Interviewer: What is the target, and where does the binder sit?

Designer: It is a uridine kinase from Bacillaceae, or possibly one domain of it. The binder, a nanobody, covers a site of helices and loops that mixes hydrophobic and charged side chains. The structures are modelled, and every verdict on binding is a prediction drawn from them, not a measurement.

Interviewer: The target sequence is: MDNKVIVIGAVAGGGKTTITNHLVNCFTNAKALYFDDYDFDGPNDIISWVNNGADYNDWDLQPLLADVNVLKDRYRFIIVDYPFAYQNKQLSPLIDLAVFIDTPLDIALARRILRDDQNKLTEQIFTDLGHYLDAGRDGYTQMLKCIKPNSDVVINGCQSVKAITDEIIMHMMRSNVDHC

The starting nanobody is: QVQLVESGGGVVQPGRSLRLSCAASGSNYVILLMGWYRQAPGKQRELVASILTSNGITNYADSVKGRFTISRDNSKNTMYLQMNSLKPEDTAVYYCYANAIPRALYLFGTSDAYWGQGTQVTVSS

A model of the two together, with the target as the first chain:
Amino acid sequence: MDNKVIVIGAVAGGGKTTITNHLVNCFTNAKALYFDDYDFDGPNDIISWVNNGADYNDWDLQPLLADVNVLKDRYRFIIVDYPFAYQNKQLSPLIDLAVFIDTPLDIALARRILRDDQNKLTEQIFTDLGHYLDAGRDGYTQMLKCIKPNSDVVINGCQSVKAITDEIIMHMMRSNVDHC
Amino acid sequence: QVQLVESGGGVVQPGRSLRLSCAASGSNYVILLMGWYRQAPGKQRELVASILTSNGITNYADSVKGRFTISRDNSKNTMYLQMNSLKPEDTAVYYCYANAIPRALYLFGTSDAYWGQGTQVTVSS
Repeated sequence: MDNKVIVIGAVAGGGKTTITNHLVNCFTNAKALYFDDYDFDGPNDIISWVNNGADYNDWDLQPLLADVNVLKDRYRFIIVDYPFAYQNKQLSPLIDLAVFIDTPLDIALARRILRDDQNKLTEQIFTDLGHYLDAGRDGYTQMLKCIKPNSDVVINGCQSVKAITDEIIMHMMRSNVDHC
Repeated sequence: QVQLVESGGGVVQPGRSLRLSCAASGSNYVILLMGWYRQAPGKQRELVASILTSNGITNYADSVKGRFTISRDNSKNTMYLQMNSLKPEDTAVYYCYANAIPRALYLFGTSDAYWGQGTQVTVSS
């Protein structure tokens, strides 16, 4: 079956889940998967793993791989909310298009806090901000340095959902460039 | 998922002490903060005390400062609340609380809130 695996990356709050959801809803023959839904096997000592370079090849992404392979039998487009573009060796061979939504870190942080809404406890918000300063910001800076340049398409994340989605669809449909 | 199990609640006279404990279990998560909330009948749930797992910094509600002490056992993934000089207004259901993040999302994710089932503390003469 002819199909395409499209991965959508961004920093947290940068729009990848919103765009993934909107994009799937544009097609009757698409299905979404979300990296955050999985419980991957990997390093037990997280602090040591981070201090040693935070290599995501140390994690076993087989559960996600299995779901992608099942969906390839049924859907033309498999759209994955996925942070690594081509950096992880298990998933990289399956990816047909890696999209990075480029949202400035300050805007992404503000969007995440506002969207995570008034129902969160103050303690949770402060804990997440502390964690962002201790570890998360460095992770996102590394993502902008290593994942964004490794992506096929980089799209301005400050645009509307429709504008971002239309641009992605244009890249998904590039097969028509081979007209005689 | 993180699972939280409280114990140590009961009925005591004013001026006495209780010690609550909360055991946290679950694979593939990093606990960033643990704490206690309480809810008295007809009132909103309120923070009692919290402790950050990274550096041990504590936070207490003004109503319990000097009387309650939160602590963690580094070896057992267990949190305690020592409640001294108990007053009738401390009567409530006490909930263990944790913010935790999946290990694979430590660098890129945000925490989720997890709650115990609650343990009743009743202070009456």

Numbering runs sequentially along each chain, with no antibody scheme. Weaker or stronger: the binder with Y106W?

Designer: Much weaker, by prediction. In CDR3, Tyr106 rests against the target's Ile46, Ile47, Val50, His131 and Ala135, and its backbone hydrogen-bonds to His131. Tryptophan yields no reliable pose, perhaps because its double ring is too large. The start remains the current lead.

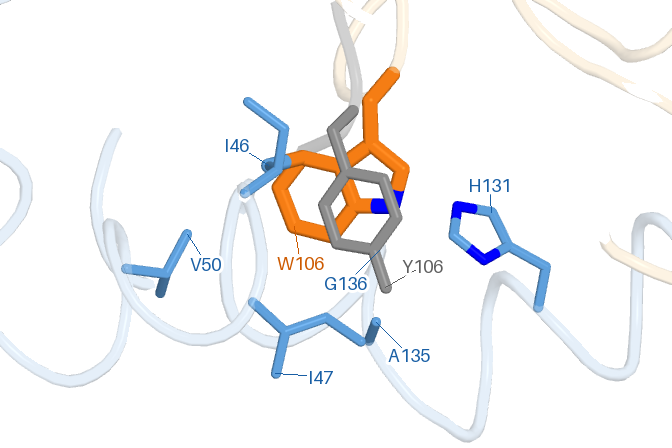
Y106W near the target's Ile46, Val50 and His131, with the old side chain gray, the new one orange and target residues blue. Only one of the repeated predictions is pictured each time, with dashes for its possible hydrogen bonds; the description keeps to bonds found in a majority of the models.

Interviewer: Does the N28R variant bind less or more avidly than the current lead?

Designer: Equally avidly in the model, so it is not kept. CDR1's Asn28 hydrogen-bonds to the target's Asp39. Arginine bonds to that residue's backbone and forms salt bridges with Asp39 and Asp41. The charges match, but competing water may cancel the benefit.

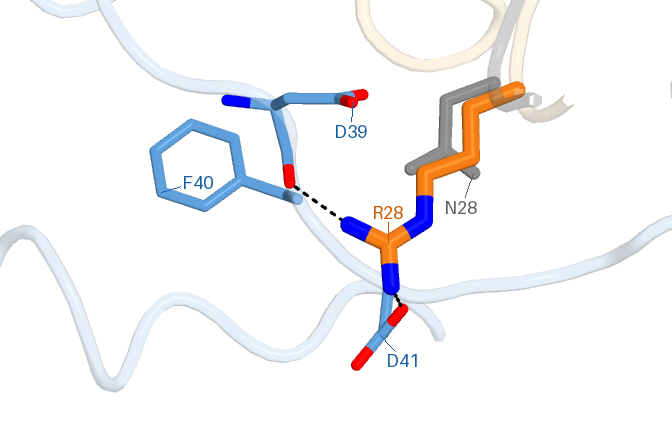
N28R beside the target's Asp39 and Asp41.

Interviewer: If S111Y were made, would you call the result stronger or weaker?

Designer: Far weaker, as computed, and it is dropped. CDR3's Ser111 hydrogen-bonds through its backbone to the target's Gln124 and Asp128, and through its hydroxyl to Asp128. Tyrosine gives no dependable pose; its ring probably cannot fit where that short side chain does.

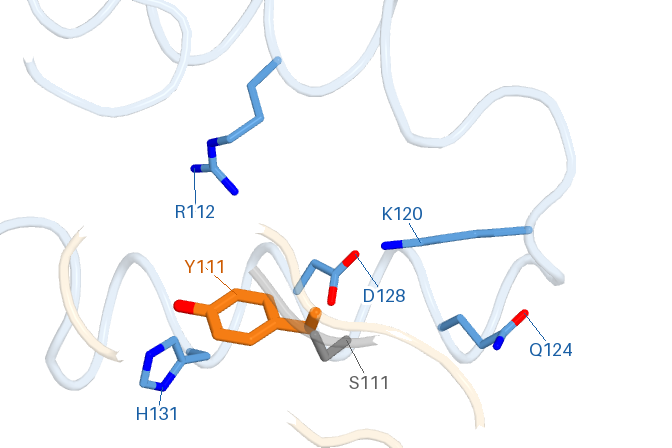
S111Y with the target's Gln124, Asp128 and His131.

Interviewer: Weaker or stronger with P102K/L107F?

Designer: Predicted stronger, and this becomes the current lead. Both lie in CDR3. Pro102 has no lasting contact, whereas lysine pairs with the target's Asp39 and hydrogen-bonds to the backbones of Asp36 and Tyr38. Phe107 keeps leucine's contacts with the target's Trp49, Val50 and Ala135 and adds Gly139. The binder's Asn28 lets go of Asp39, and its Ala104 loses a backbone bond to the target's Tyr56. Either substitution could be responsible for the gain.

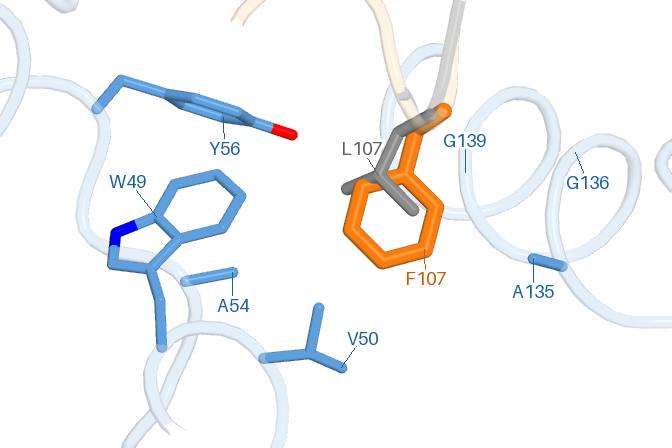
L107F among the target's Trp49, Val50, Ala135 and Gly139.

Interviewer: Does the S111K variant bind less or more avidly?

Designer: Far less avidly, the model says, so the serine stays. Lysine could in principle pair with the target's Asp128, yet no credible pose emerges. Fit seems to matter more here than charge.

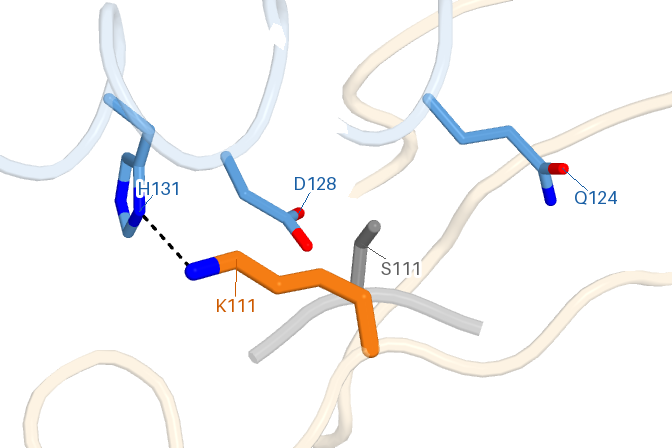
S111K near the target's Gln124 and Asp128.

Interviewer: Would you call Y29R/S111R a stronger or weaker binder?

Designer: A much weaker one, by prediction, and it is discarded. CDR1's Tyr29 only grazes the target's Asp39, while Ser111 bonds to its Gln124 and Asp128. With both arginines the pose is uncertain. Earlier steps make position 111 the likelier cause, though this one cannot separate them.

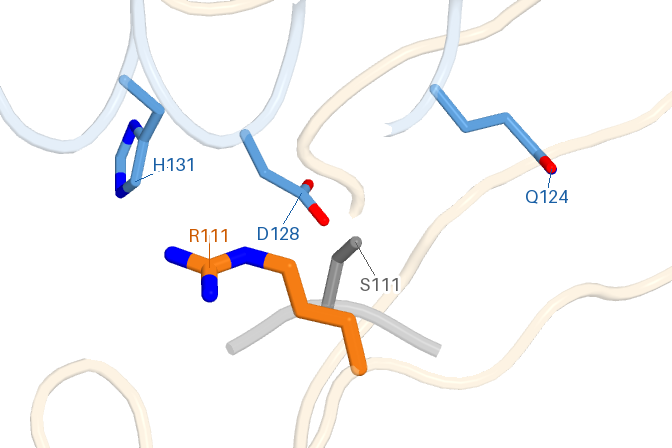
S111R near the target's Gln124 and Asp128.

Interviewer: Weaker or stronger with A104F/D112S?

Designer: Stronger in the model, making it the current lead. In CDR3, Ala104 touches just the target's Trp59. Phenylalanine also reaches Phe35, Tyr38 and Phe40, and the backbone bond to Tyr56 returns, though the binder's Arg103 leaves the target's Ile46. Binder position 112 hardly meets the target's Gln124 with either side chain. Filling an aromatic hollow is the plausible explanation, but removing a negative charge may contribute.

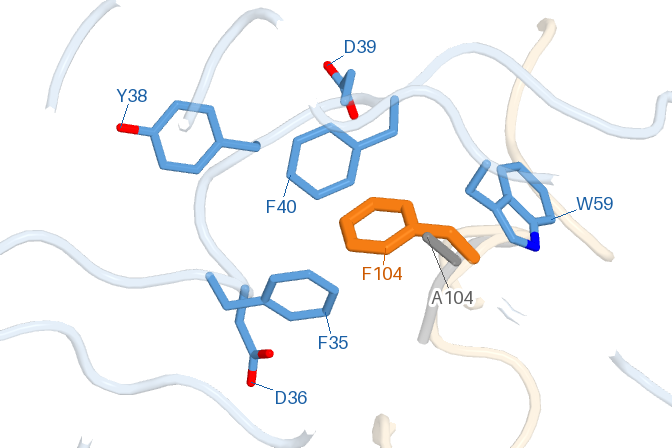
A104F with the target's Phe35, Tyr38, Phe40 and Trp59.

Interviewer: Does Y97H/I101L bind less or more avidly than the current lead?

Designer: Less avidly, as computed, so neither is kept. At the base of CDR3, histidine lies against the target's Leu121 as tyrosine does, and residue 101 skims the target's His131 either way. The binder's Asn99 loses its hydrogen bond to the target's Thr127, but the contacts don't show which substitution is to blame.

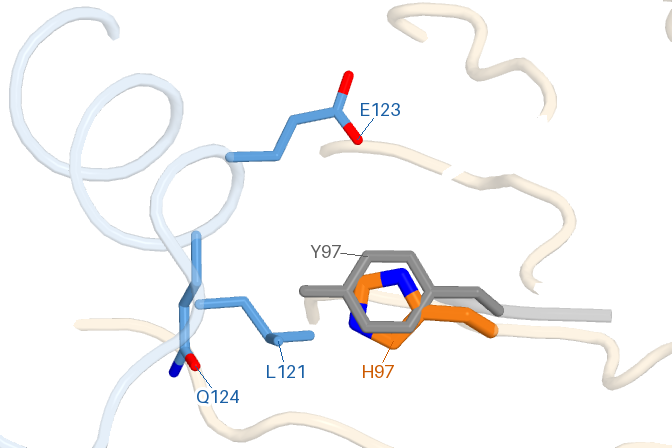
Y97H beside the target's Leu121, Glu123 and Gln124.

Interviewer: If N99F were made, would the result be stronger or weaker?

Designer: Predicted stronger, and it takes over as the current lead. CDR3's Asn99 touches the target's Gln124 and hydrogen-bonds to Thr127. Phenylalanine gives up the bond but spreads across Leu121, Glu123, Gln124 and Thr127. The binder's Tyr97 shifts from Leu121 to a hydrogen bond with Glu123, while its Thr110 and Ser111 gain bonds to the target's Lys120 and Gln124. Broad coverage of this helix apparently outweighs the lost bond.

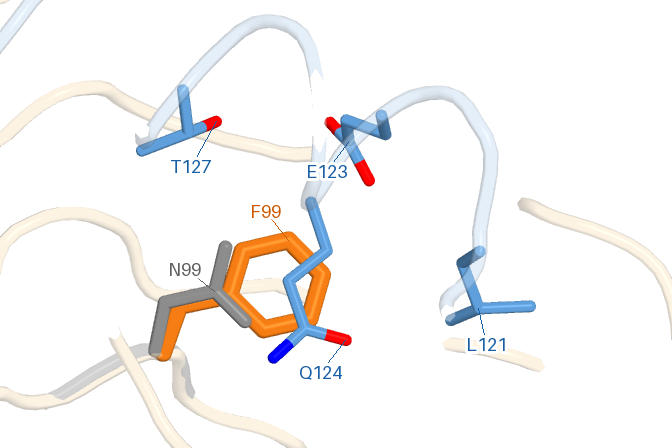
N99F against the target's Leu121, Glu123, Gln124 and Thr127.

Interviewer: Weaker or stronger with L33P/T110N?

Designer: Weaker, by prediction, and it is set aside. In CDR1, Leu33 leans on the target's Glu123, whereas proline touches Thr127. In CDR3, Asn110 still meets the target's Arg112 and Asp128 but lacks threonine's bond to Lys120. Glu123 also swaps hydrogen-bond partners, from the binder's Ser50 to its Tyr37. Proline may strain the backbone, but neither change is tested alone.

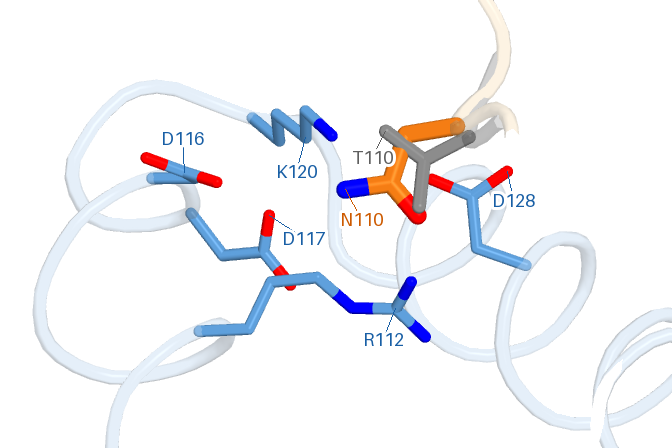
T110N near the target's Arg112, Lys120 and Asp128.

Interviewer: Does I101L alone bind less or more avidly?

Designer: Equally avidly in the model, so it is not adopted. Both isomers merely brush the target's His131, and the binder's Arg103 loses bonds to the target's Pro43 and Asn44 without evident cost. This hints that Y97H caused the earlier decline, although the current lead has since changed.

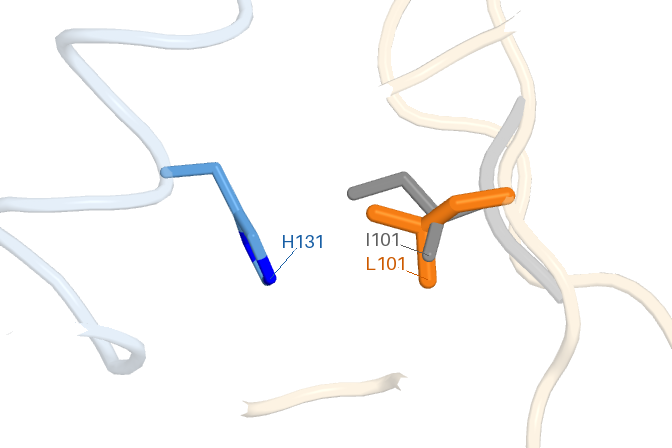
I101L next to the target's His131.

Interviewer: Would you call T110K stronger or weaker?

Designer: Neither; predicted binding is comparable, and threonine stays. Lysine trades contacts with the target's Arg112, Lys120 and Asp128 for a salt bridge to Asp116, while the binder's Arg103 loses its bond to the target's Asn44. It looks like an even exchange.

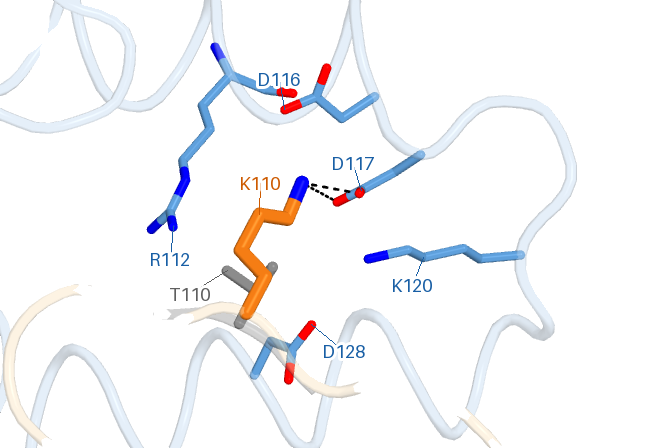
T110K with the target's Arg112, Asp116, Lys120 and Asp128.

Interviewer: Weaker or stronger with Y97F?

Designer: Neither, as computed, so the current lead stands. Without the hydroxyl, the hydrogen bond to the target's Glu123 disappears and the ring has no persistent contact. That bond seems to be worth little.

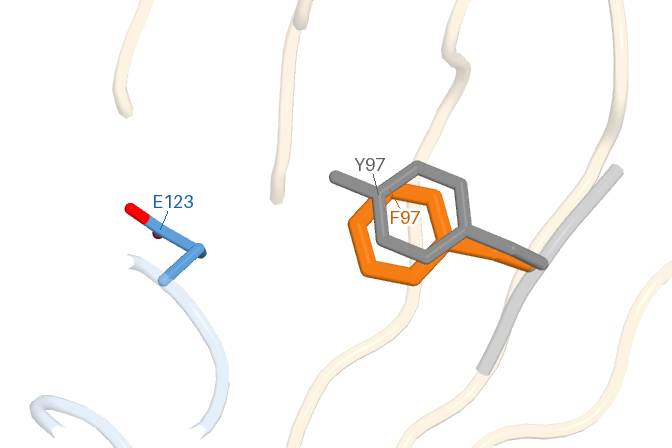
Y97F near the target's Glu123.

Interviewer: Does L32W/L105M bind less or more avidly?

Designer: Far less avidly, by prediction, and it is dropped. CDR1's Leu32 sits against the target's Thr127 and His131, and CDR3's Leu105 against its Phe35 and Asp36. The variant has no trustworthy pose. Tryptophan may crowd the helix, but methionine cannot be cleared.

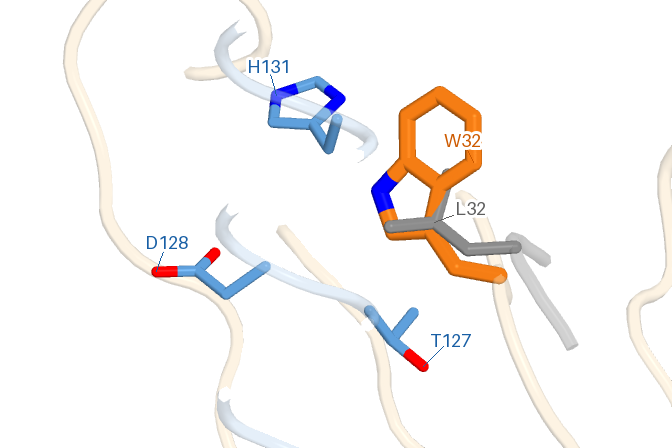
L32W beside the target's Thr127, Asp128 and His131.

Interviewer: If F99Y/Y106G were made, would the result be stronger or weaker?

Designer: Much weaker in the model, so both rings stay as they are. Tyr99 hydrogen-bonds to the target's Lys120 and Asp128 but leaves Leu121 and Glu123. Gly106 keeps the backbone bond to the target's His131 and loses all of tyrosine's packing. The binder's Phe107 gains contacts, including the target's Ile46, while its Val30, Lys102 and Arg103 lose some. I suspect the vacated space at 106, though the pair leaves that unproven.

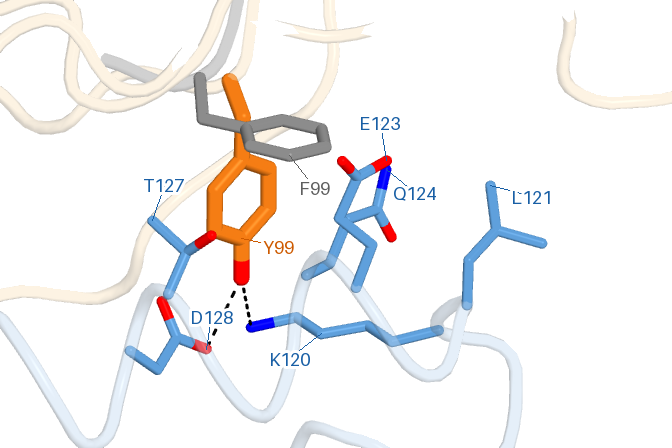
F99Y with the target's Lys120, Gln124, Thr127 and Asp128.

Interviewer: Weaker or stronger with Y106W/S111H?

Designer: Predicted far weaker, and not carried forward. Tyr106's packing around the target's Ile46 and Val50 and Ser111's bonds to its Gln124 and Asp128 give way to an unresolved pose. Y106W did this alone earlier, so histidine's share is unknown.

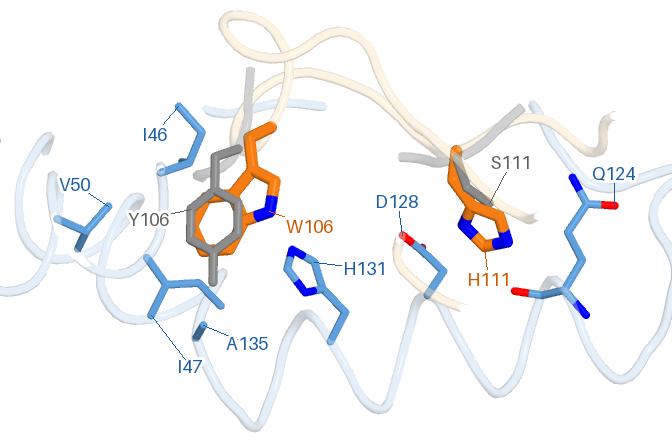
Y106W/S111H among the target's Ile46, Val50, Gln124, Asp128 and His131.

Interviewer: Does Y97K bind less or more avidly than the current lead?

Designer: Equally avidly, as computed, so it is not kept. A salt bridge replaces tyrosine's hydrogen bond to the target's Glu123, which also gains a bond from the binder's framework Tyr37. As with Y97F, changing how residue 97 meets Glu123 seems to matter little.

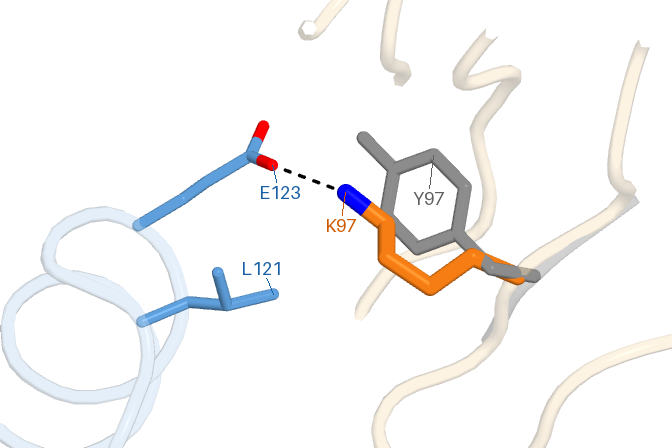
Y97K near the target's Leu121 and Glu123.

Interviewer: Which design comes out best overall?

Designer: The one carrying N99F/P102K/A104F/L107F/D112S. It is predicted to bind far more strongly than the start, with a confidently modelled interface.

Its sequence is: QVQLVESGGGVVQPGRSLRLSCAASGSNYVILLMGWYRQAPGKQRELVASILTSNGITNYADSVKGRFTISRDNSKNTMYLQMNSLKPEDTAVYYCYAFAIKRFLYFFGTSSAYWGQGTQVTVSS

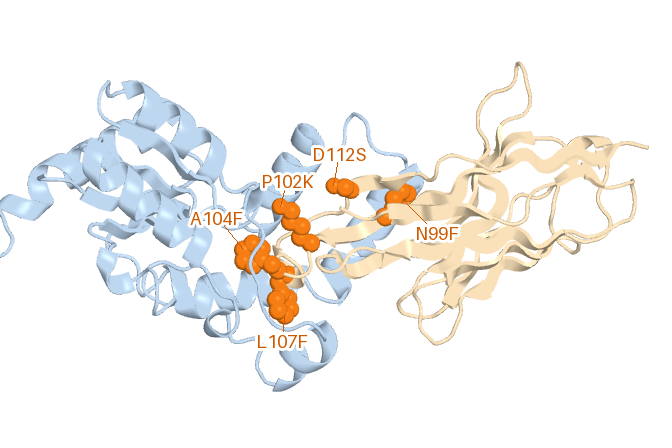
The final complex, with the target pale blue, the binder pale orange and side chains that differ from the start as orange spheres.

Interviewer: What does this target want from a binder?

Designer: The predictions favor a CDR3 rich in aromatic rings. Phe99, the only gain traced to a single substitution, covers the target from Leu121 to Thr127. Phe104 meets the target's Phe35, Phe40 and Trp59, Phe107 its Trp49 and Val50, and Lys102 supplies a positive charge for its Asp39, though each arrived with another change. Tyr106 is best retained against the target's Ile46 and His131, and small, polar Ser111 against Gln124 and Asp128. Phe108, never varied, lies against the target's Tyr56, Phe84 and Tyr140.

The predictions argue against larger side chains at binder position 111 and tryptophan at 106. Glycine at 106, proline at 33, histidine at 97 and changes to Leu32 or Leu105 deserve caution, having appeared only in unfavorable pairs. New salt bridges from binder positions 28, 97 and 110 bring no predicted gain.